# Swapping side chains on a minibinder for a bacterial nucleotidyltransferase domain

The target is a bacterial nucleotidyltransferase domain-containing protein, possibly just one domain of it. The site combines a helical face bearing aromatic and charged side chains with a neighboring strand and several acidic loop residues.

Target sequence: MTIKRLVLEKGKLVFEKFGIRKVILFGSVADNLCHERSDLDILVMPLSNDKYWEFRHELEEALDVPIDLYTKNDDPVIVKKILSRGETLYEI

Starting minibinder, 65 residues: QPPSRQYTRQEQLEEIRWLRDNLPPHVVAPILDVPVEGLSYLEAYEILRRARERVRAWRRARRAQ

This is the structural model for those sequences.
């Protein structure tokens, strides 16, 4: 199962629960350099700070892979790079 | 093993508290039963790394049942 299909099949209910409208994949997994120990690098929006850890841990449970989670509250330089270079996996 | 996304000290403490509050004590207390105010940045980082690994293992065991 590809990582893109995993995220869409196993993550969708979590995205819906937290009101996520967009999910962007980037980093080594997006470049097909993934290994068993590689973290899944994603940016999601919208996500409020008070829901951050609940969402991260629920998504990690659903996908059964470690998550490096970014939001629009992160460093604007990093966020711009993710938005310009990443692959959108989910958008409503 | 490259470092994950880096969190601030405050964010580390927030995750420690979240794990204590939201997961069963038998899963997290062996690692997180420490005074958080005395932890250095690196100690908190290592404790959280271990806690996340333990939580993932516990979740996989639940799925297998």
């Amino acid at each position: 199962m590809t990582i893109k299909r995993l995220v869409l099949e196993k993550g969708k209910l979590v995205f819906e629960k937290f009101g996520i409208r967009k999910v962007i994949l980037f980093g080594s997994v997006a470049d097909n350099l993934c290994h068993e120990r590689s973290d899944l690098d994603i940016l999601v929006m919208p996500l409020s700070n008070d829901k951050y850890w609940e969402f991260r841990h629920e998504l990690e449970e659903a996908l059964d892979v470690p998550i490096d989670l970014y939001t629009k509250n992160d460093d604007p330089v990093i966020v711009k790079k993710i938005l310009s270079r990443g692959e959108t996996l989910y958008e409503i | 093993q490259p470092p994950s996304r880096q969190y601030t000290r405050q964010e580390q403490l927030e995750e420690i508290r979240w794990l204590r509050d939201n997961l069963p004590p038998h899963v997290v207390a062996p690692i997180l039963d420490v005074p958080v105010e005395g932890l250095s940045y690196l100690e908190a980082y290592e404790i959280l790394r271990r806690a996340r690994e333990r939580v993932r293992a516990w979740r996989r065991a639940r799925r297998a049942q």

All structures and binding effects described here are computed predictions, not laboratory measurements. Each round makes one or more swaps in the working design, the best binder so far, and is judged against it.

## Round 1: R49K and R52K

Q: In the binder's second helix, R49 has no lasting target contact, while R52 rests against the target's like-charged R56. What happens when both become lysine?

A: The pair is predicted to be neutral and is not kept. K49 stays free, and K52 loses the packing but remains near target R56, so any repulsion probably persists.

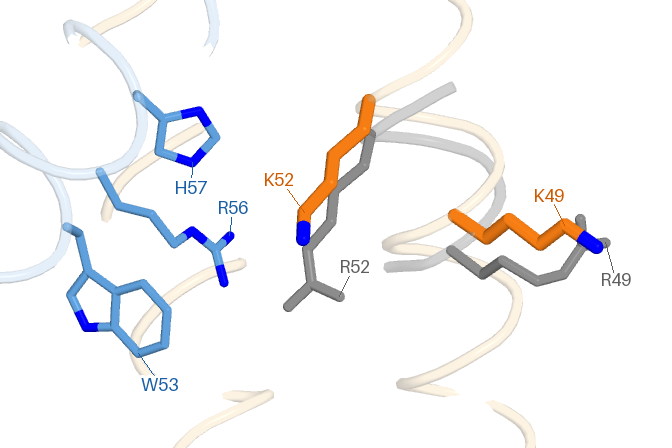
R52K and R49K with target W53, R56 and H57; old side chains are gray, new ones orange and target residues blue. Here and below, any dashes link polar atoms that lie close in one sampled model; the discussion ignores those that don't recur across predictions.

## Round 2: E15I

Q: Binder E15, in the first helix, lies against target W53 and hydrogen-bonds to target H57. Can isoleucine take its place?

A: Predicted binding is far weaker, and the swap is dropped. No reliable bound arrangement emerges. Isoleucine's side chain cannot hydrogen-bond, which may explain the loss.

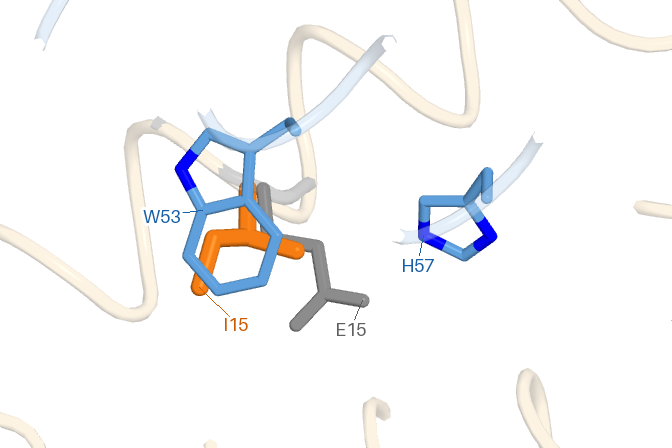
E15I, laid onto the earlier design's pose, with target W53 and H57.

## Round 3: P3F

Q: P3, in the binder's opening loop, makes no consistent target contact. What does a large aromatic ring do here?

A: The swap is predicted to be neutral, so proline stays. F3 finds no steady partner either, which likely leaves its extra surface unused.

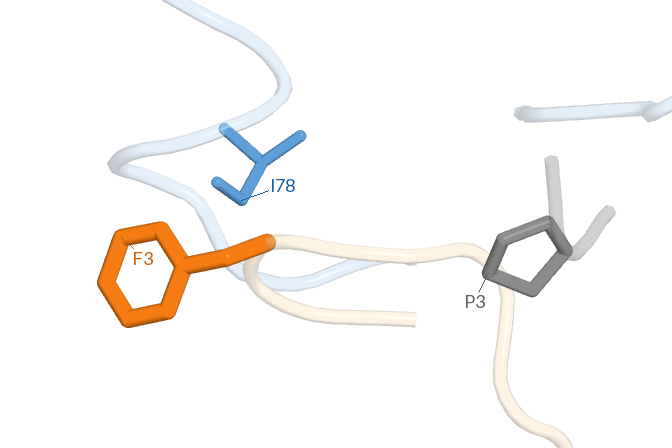
P3F with target I78, the old binder laid onto the new pose.

## Round 4: R5K

Q: Binder loop residue R5 hydrogen-bonds to the target's Y52 and L69 backbone, leans on its D68 and Y70, and forms a salt bridge with its D74. How does lysine compare?

A: The variant is predicted to bind more tightly and becomes the working design. K5 keeps the same partners, now meeting D68 through a backbone hydrogen bond, and binder R56 gains a hydrogen bond to the target's D64 backbone. Lysine's smaller charged tip may fit better beside the strand.

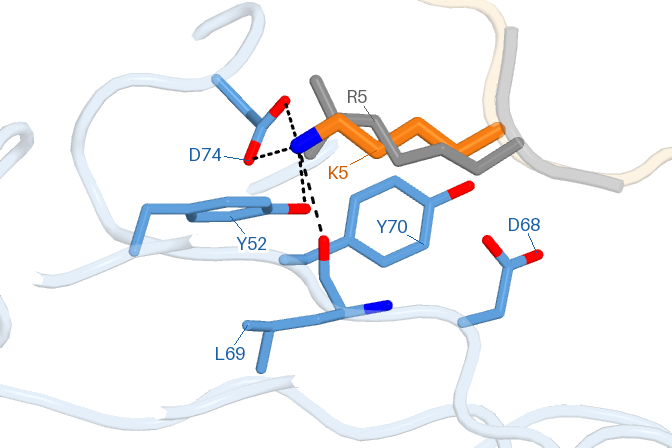
R5K with target Y52, D68, L69, Y70 and D74.

## Round 5: E11Q

Q: E11, in the binder's first helix, only grazes target W53. Does removing its charge matter?

A: Predicted binding is about the same, and the swap is set aside. Q11 grazes W53 too, probably too lightly to make much difference.

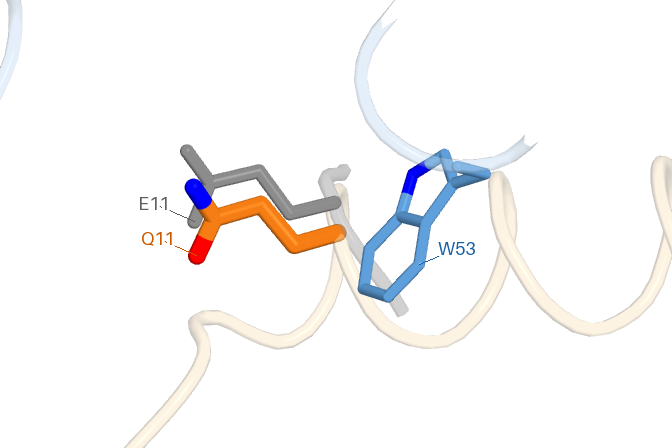
E11Q with target W53.

## Round 6: E11Q and R62K

Q: Binder E11 still brushes target W53, and R62 in the second helix forms a salt bridge with target E61. What if they become glutamine and lysine together?

A: The combination is predicted to be beneficial, and both swaps are carried forward. Q11 and K62 keep the earlier contacts, which leaves the gain unexplained. The neutral result for E11Q alone points toward R62K, but the two may act together.

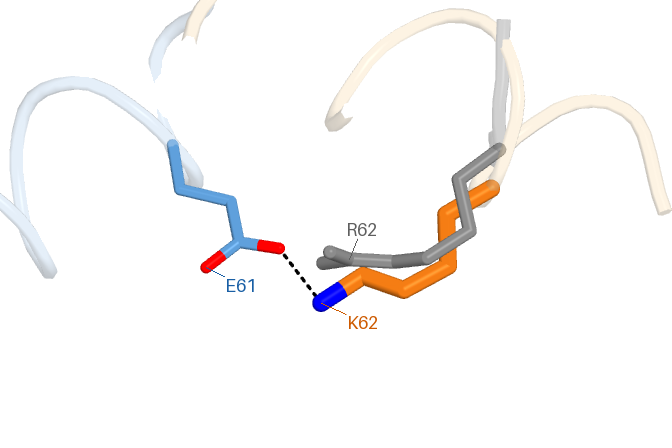
R62K with target E61.

## Round 7: E53A

Q: E53 sits in the binder's second helix without a regular target partner. What does trimming it to alanine do?

A: The effect is predicted to be neutral, and E53 remains. A53 is equally uninvolved, and since both residues suit helices, the fold is probably undisturbed.

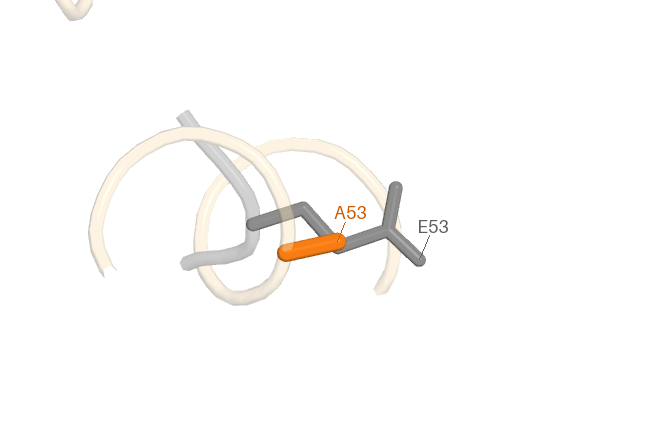
E53A, with no target residue close enough to draw.

## Round 8: L32E

Q: Binder loop residue L32 has no lasting contact with the target. Does replacing it with glutamate change anything?

A: The variant is expected to be a stronger binder and becomes the working design. E32 also stays off the target, but contacts shift elsewhere. Binder E15 trades its hydrogen bond to target H57 for a salt bridge with target R56, while binder L23 and R59 settle against target H57 and E60, respectively. The effect seems indirect, perhaps through loop shape or overall charge.

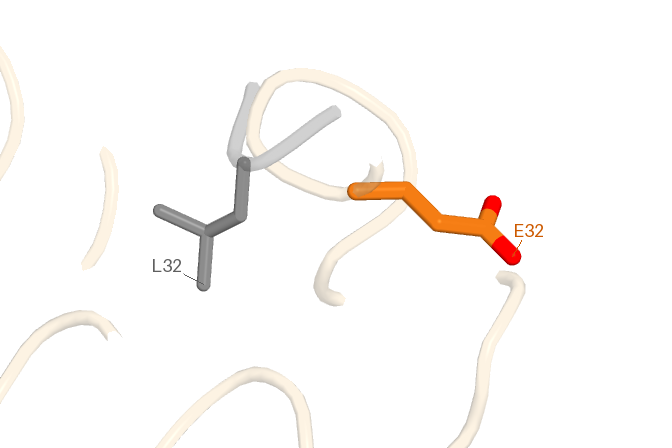
L32E, with no target residue near enough to show.

## Round 9: S4R

Q: S4, in the binder's opening loop, hydrogen-bonds to target D39. How does arginine fare beside this acidic patch?

A: It is predicted to bind more weakly, so serine stays. R4 lies against target D39 and D68 and forms a salt bridge with D68, but the D39 hydrogen bond disappears, as does binder L23's contact with target H57. The new charge pair apparently does not repay those losses.

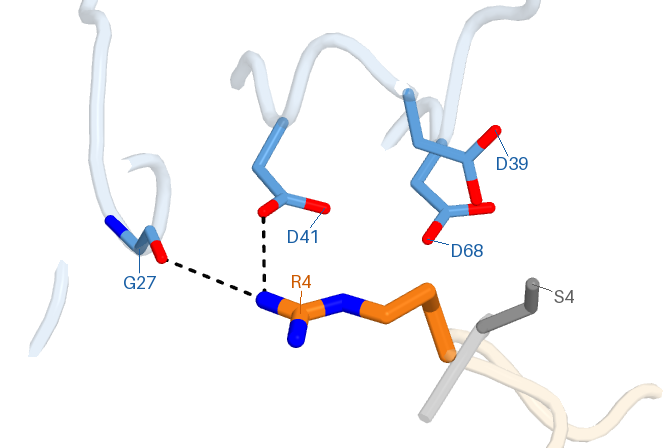
S4R with target G27, D39, D41 and D68.

## Round 10: K5R and K62R

Q: Binder K5 engages target Y52, D68, L69, Y70 and D74, while binder K62 pairs with target E61. What if both return to arginine?

A: The double swap is predicted to be deleterious, and the lysines stay. The salt bridges survive, but R5 lacks the hydrogen bond to Y52. That may contribute, though this round cannot separate the swaps.

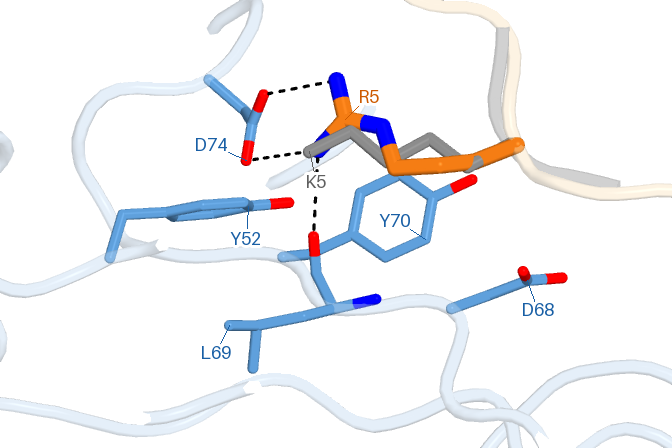
K5R with target Y52, D68, L69, Y70 and D74.

## Round 11: K62Q

Q: K62, late in the binder's second helix, forms a salt bridge with target E61. Will uncharged glutamine serve?

A: Predicted binding is much weaker, and K62 is retained. Q62 holds no steady target contact, suggesting that positive charge is what ties this end of the helix to E61.

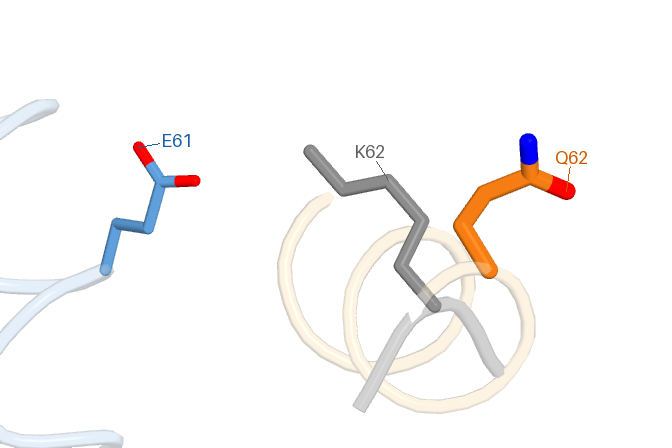
K62Q with target E61.

## Round 12: E14L

Q: E14, in the binder's first helix, just brushes target W53. What comes of putting leucine near that ring?

A: The variant is expected to be a far weaker binder and is discarded. It cannot be placed on the target with confidence. So faint an original contact does not explain this; E14 may matter through its charge or within the binder's fold.

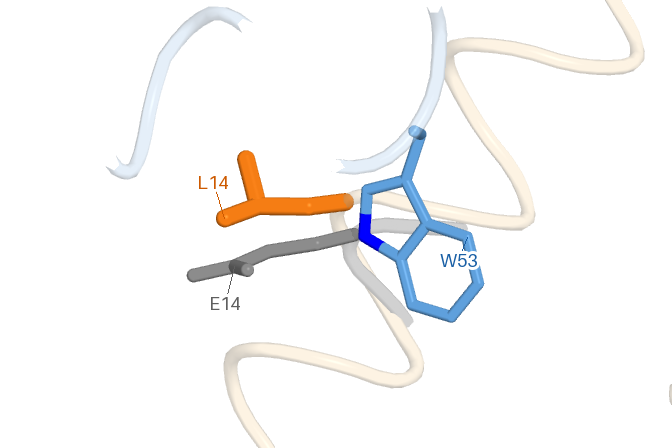
E14L with target W53.

## Round 13: E15D and R56K

Q: Binder E15 rests on target W53 and pairs with target R56. The binder's own R56, in the second helix, touches target P66 near the like-charged target R37. What if both are shortened but keep their charges?

A: The pair is predicted to be strongly deleterious and is rejected. No dependable complex is modelled. Aspartate may fall short of E15's partners or weaken the helix, but neither swap is isolated here.

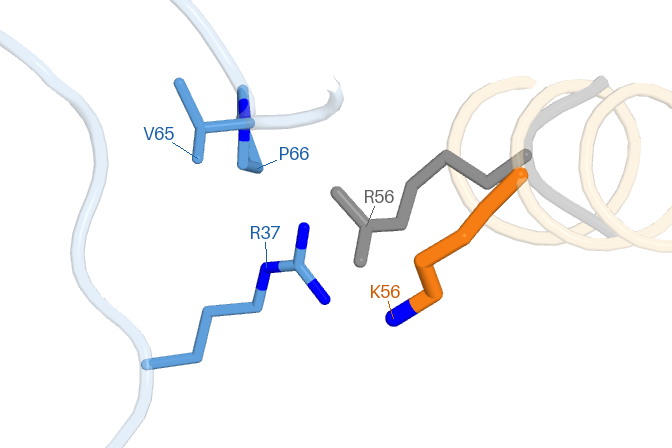
R56K, laid onto the earlier design's pose, with target R37, V65 and P66.

## Round 14: V55L

Q: V55, in the binder's second helix, scarcely reaches target H57. What does the longer leucine do?

A: It is predicted to bind far more weakly, so valine stays. L55 now presses against target H57, while binder L23 loses its contact there. Leucine may be crowding a spot that is already filled.

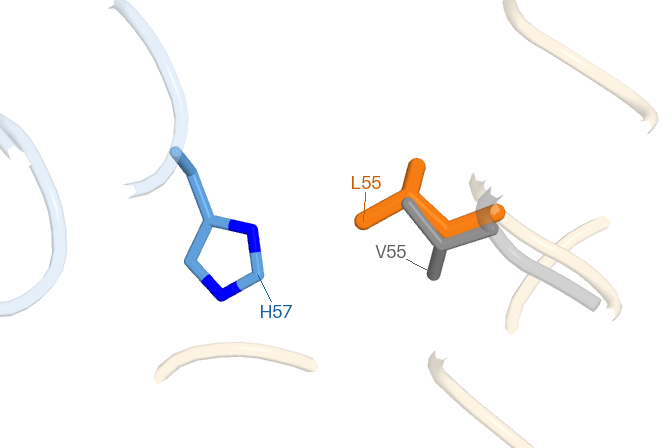
V55L with target H57.

## Round 15: V55I

Q: With binder V55 still at the fringe of target H57, how does isoleucine compare?

A: The swap is predicted to be neutral and is not adopted. I55 makes no regular target contact, and binder S4's hydrogen bond to target D39 lapses. Isoleucine branches near the backbone like valine, which may keep it from intruding on H57.

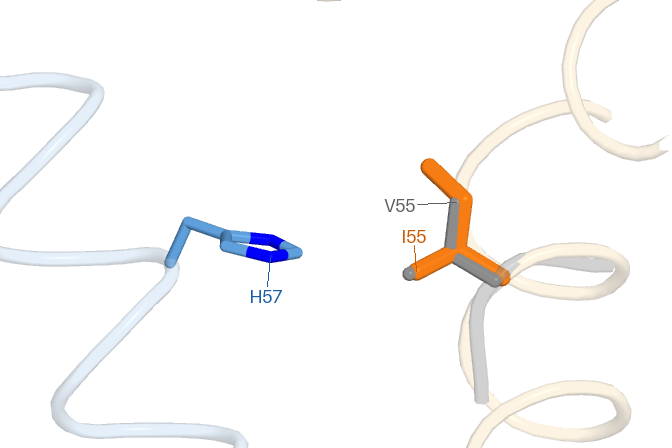
V55I with target H57.

## Round 16: R56K

Q: Binder R56 lies against target P66, close to the positive target R37. What does lysine do here on its own?

A: Predicted binding is essentially unchanged, and arginine stays. K56 has no lasting target contact, so the P66 packing seems dispensable, or its loss is offset by less repulsion. This makes E15D the likelier cause of the drop in round 13.

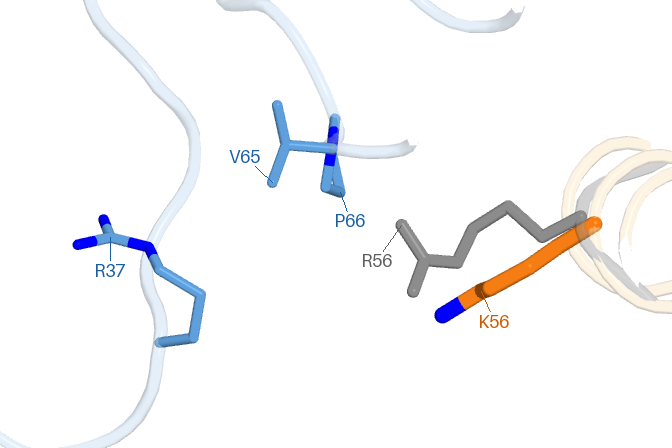
R56K with target R37, V65 and P66.

## Round 17: K5R

Q: Binder K5 contacts the target's Y52, D74 and strand residues D68 to Y70. What if it alone reverts to arginine?

A: The variant is expected to be a weaker binder, so K5 remains. R5 makes the same contacts, including the Y52 hydrogen bond, so these do not explain the difference. The preference for lysine agrees with round 4 and may reflect a subtler matter of fit.

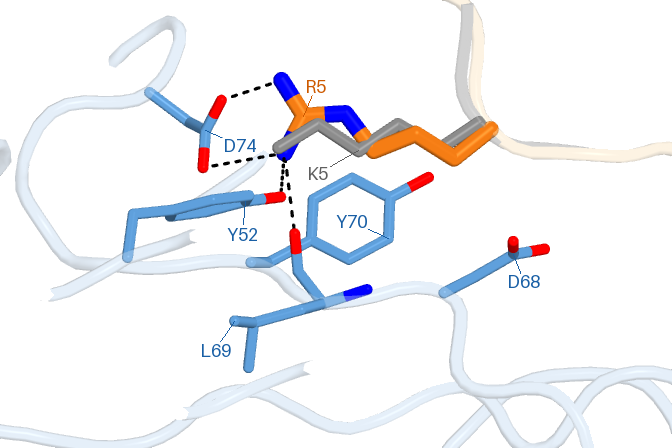
K5R with target Y52, D68, L69, Y70 and D74.

## Round 18: R59M and K62M

Q: In the binder's second helix, R59 hydrogen-bonds to the side chain and backbone of target H57, lies along target E60 and E61, and forms a salt bridge with E60. Binder K62 pairs with E61. Can methionines stand in for both?

A: Predicted binding is far weaker, and neither swap is kept. The binder finds no convincing placement. Methionine offers length but no charge for these glutamates, a likely cause, although R59M's own share is unknown.

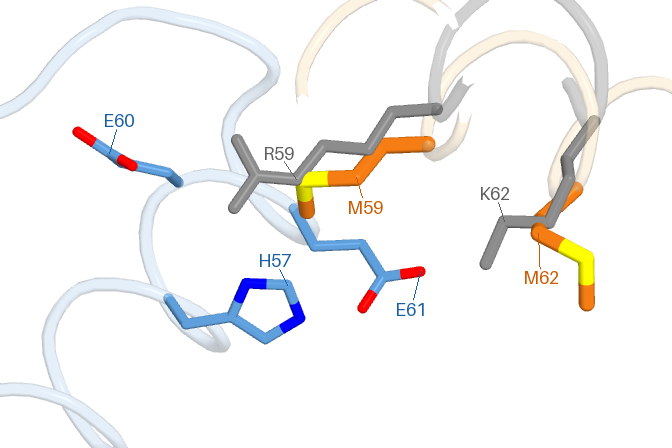
R59M and K62M, laid onto the earlier design's pose, with target H57, E60 and E61.

## Round 19: R52E

Q: Binder R52, in the second helix, sits near the positive target R56 and forms a salt bridge with target E60. What does reversing its charge do?

A: The swap is predicted to be highly deleterious and is dropped. E52 faces the like-charged E60, and binder R60 loses its packing and salt bridge with target D64. Exchanging an attraction to E60 for a repulsion may shift the helix.

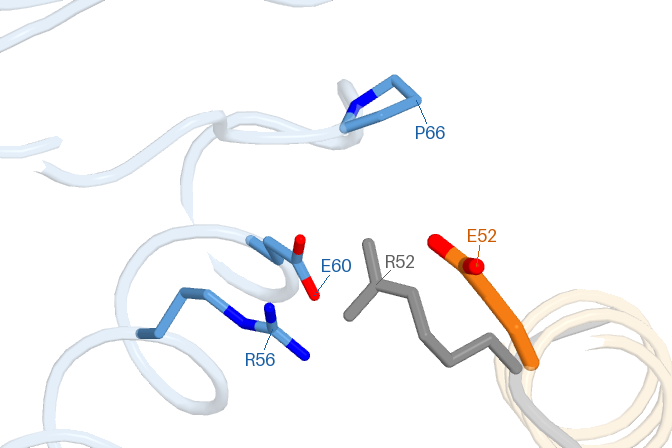
R52E with target R56, E60 and P66.

## The final design and what this target wants

The best design carries R5K, E11Q, L32E and R62K. It is predicted to bind far more tightly than the start, with a confidently modelled interface.

Final sequence: QPPSKQYTRQQQLEEIRWLRDNLPPHVVAPIEDVPVEGLSYLEAYEILRRARERVRAWRRAKRAQ

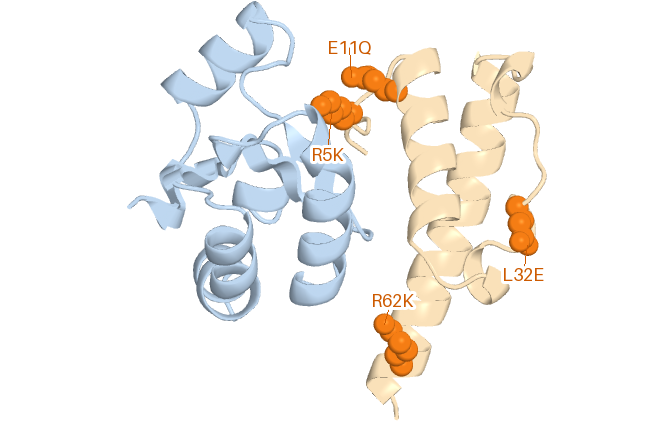
The final complex, with the target pale blue, the binder pale orange and side chains that differ from the start as orange spheres.

The predictions favor positive side chains facing the target's acidic residues: binder R52 and R59 at target E60, binder K62 at target E61, and binder R60 at target D64. In the binder's opening loop, they prefer lysine to arginine at position 5, beside the target's strand and D74, and serine to arginine at position 4.

At the target's helical face, they favor glutamate at binder position 15, long enough to lie on target W53 and pair with target R56. The binder's aromatic Y7 and W18 and its L23 cover the target's Y52, W53 and H57 between them, though no swap tests their importance. Glutamate is also preferred to leucine at binder positions 14 and 32, despite little or no direct contact.

The predictions disfavor removing the charge at binder position 62, reversing it at 52, and making 15 hydrophobic or, probably, shorter. At binder position 55, they favor valine or isoleucine over leucine, whose added contact with target H57 appears to cost more than it brings.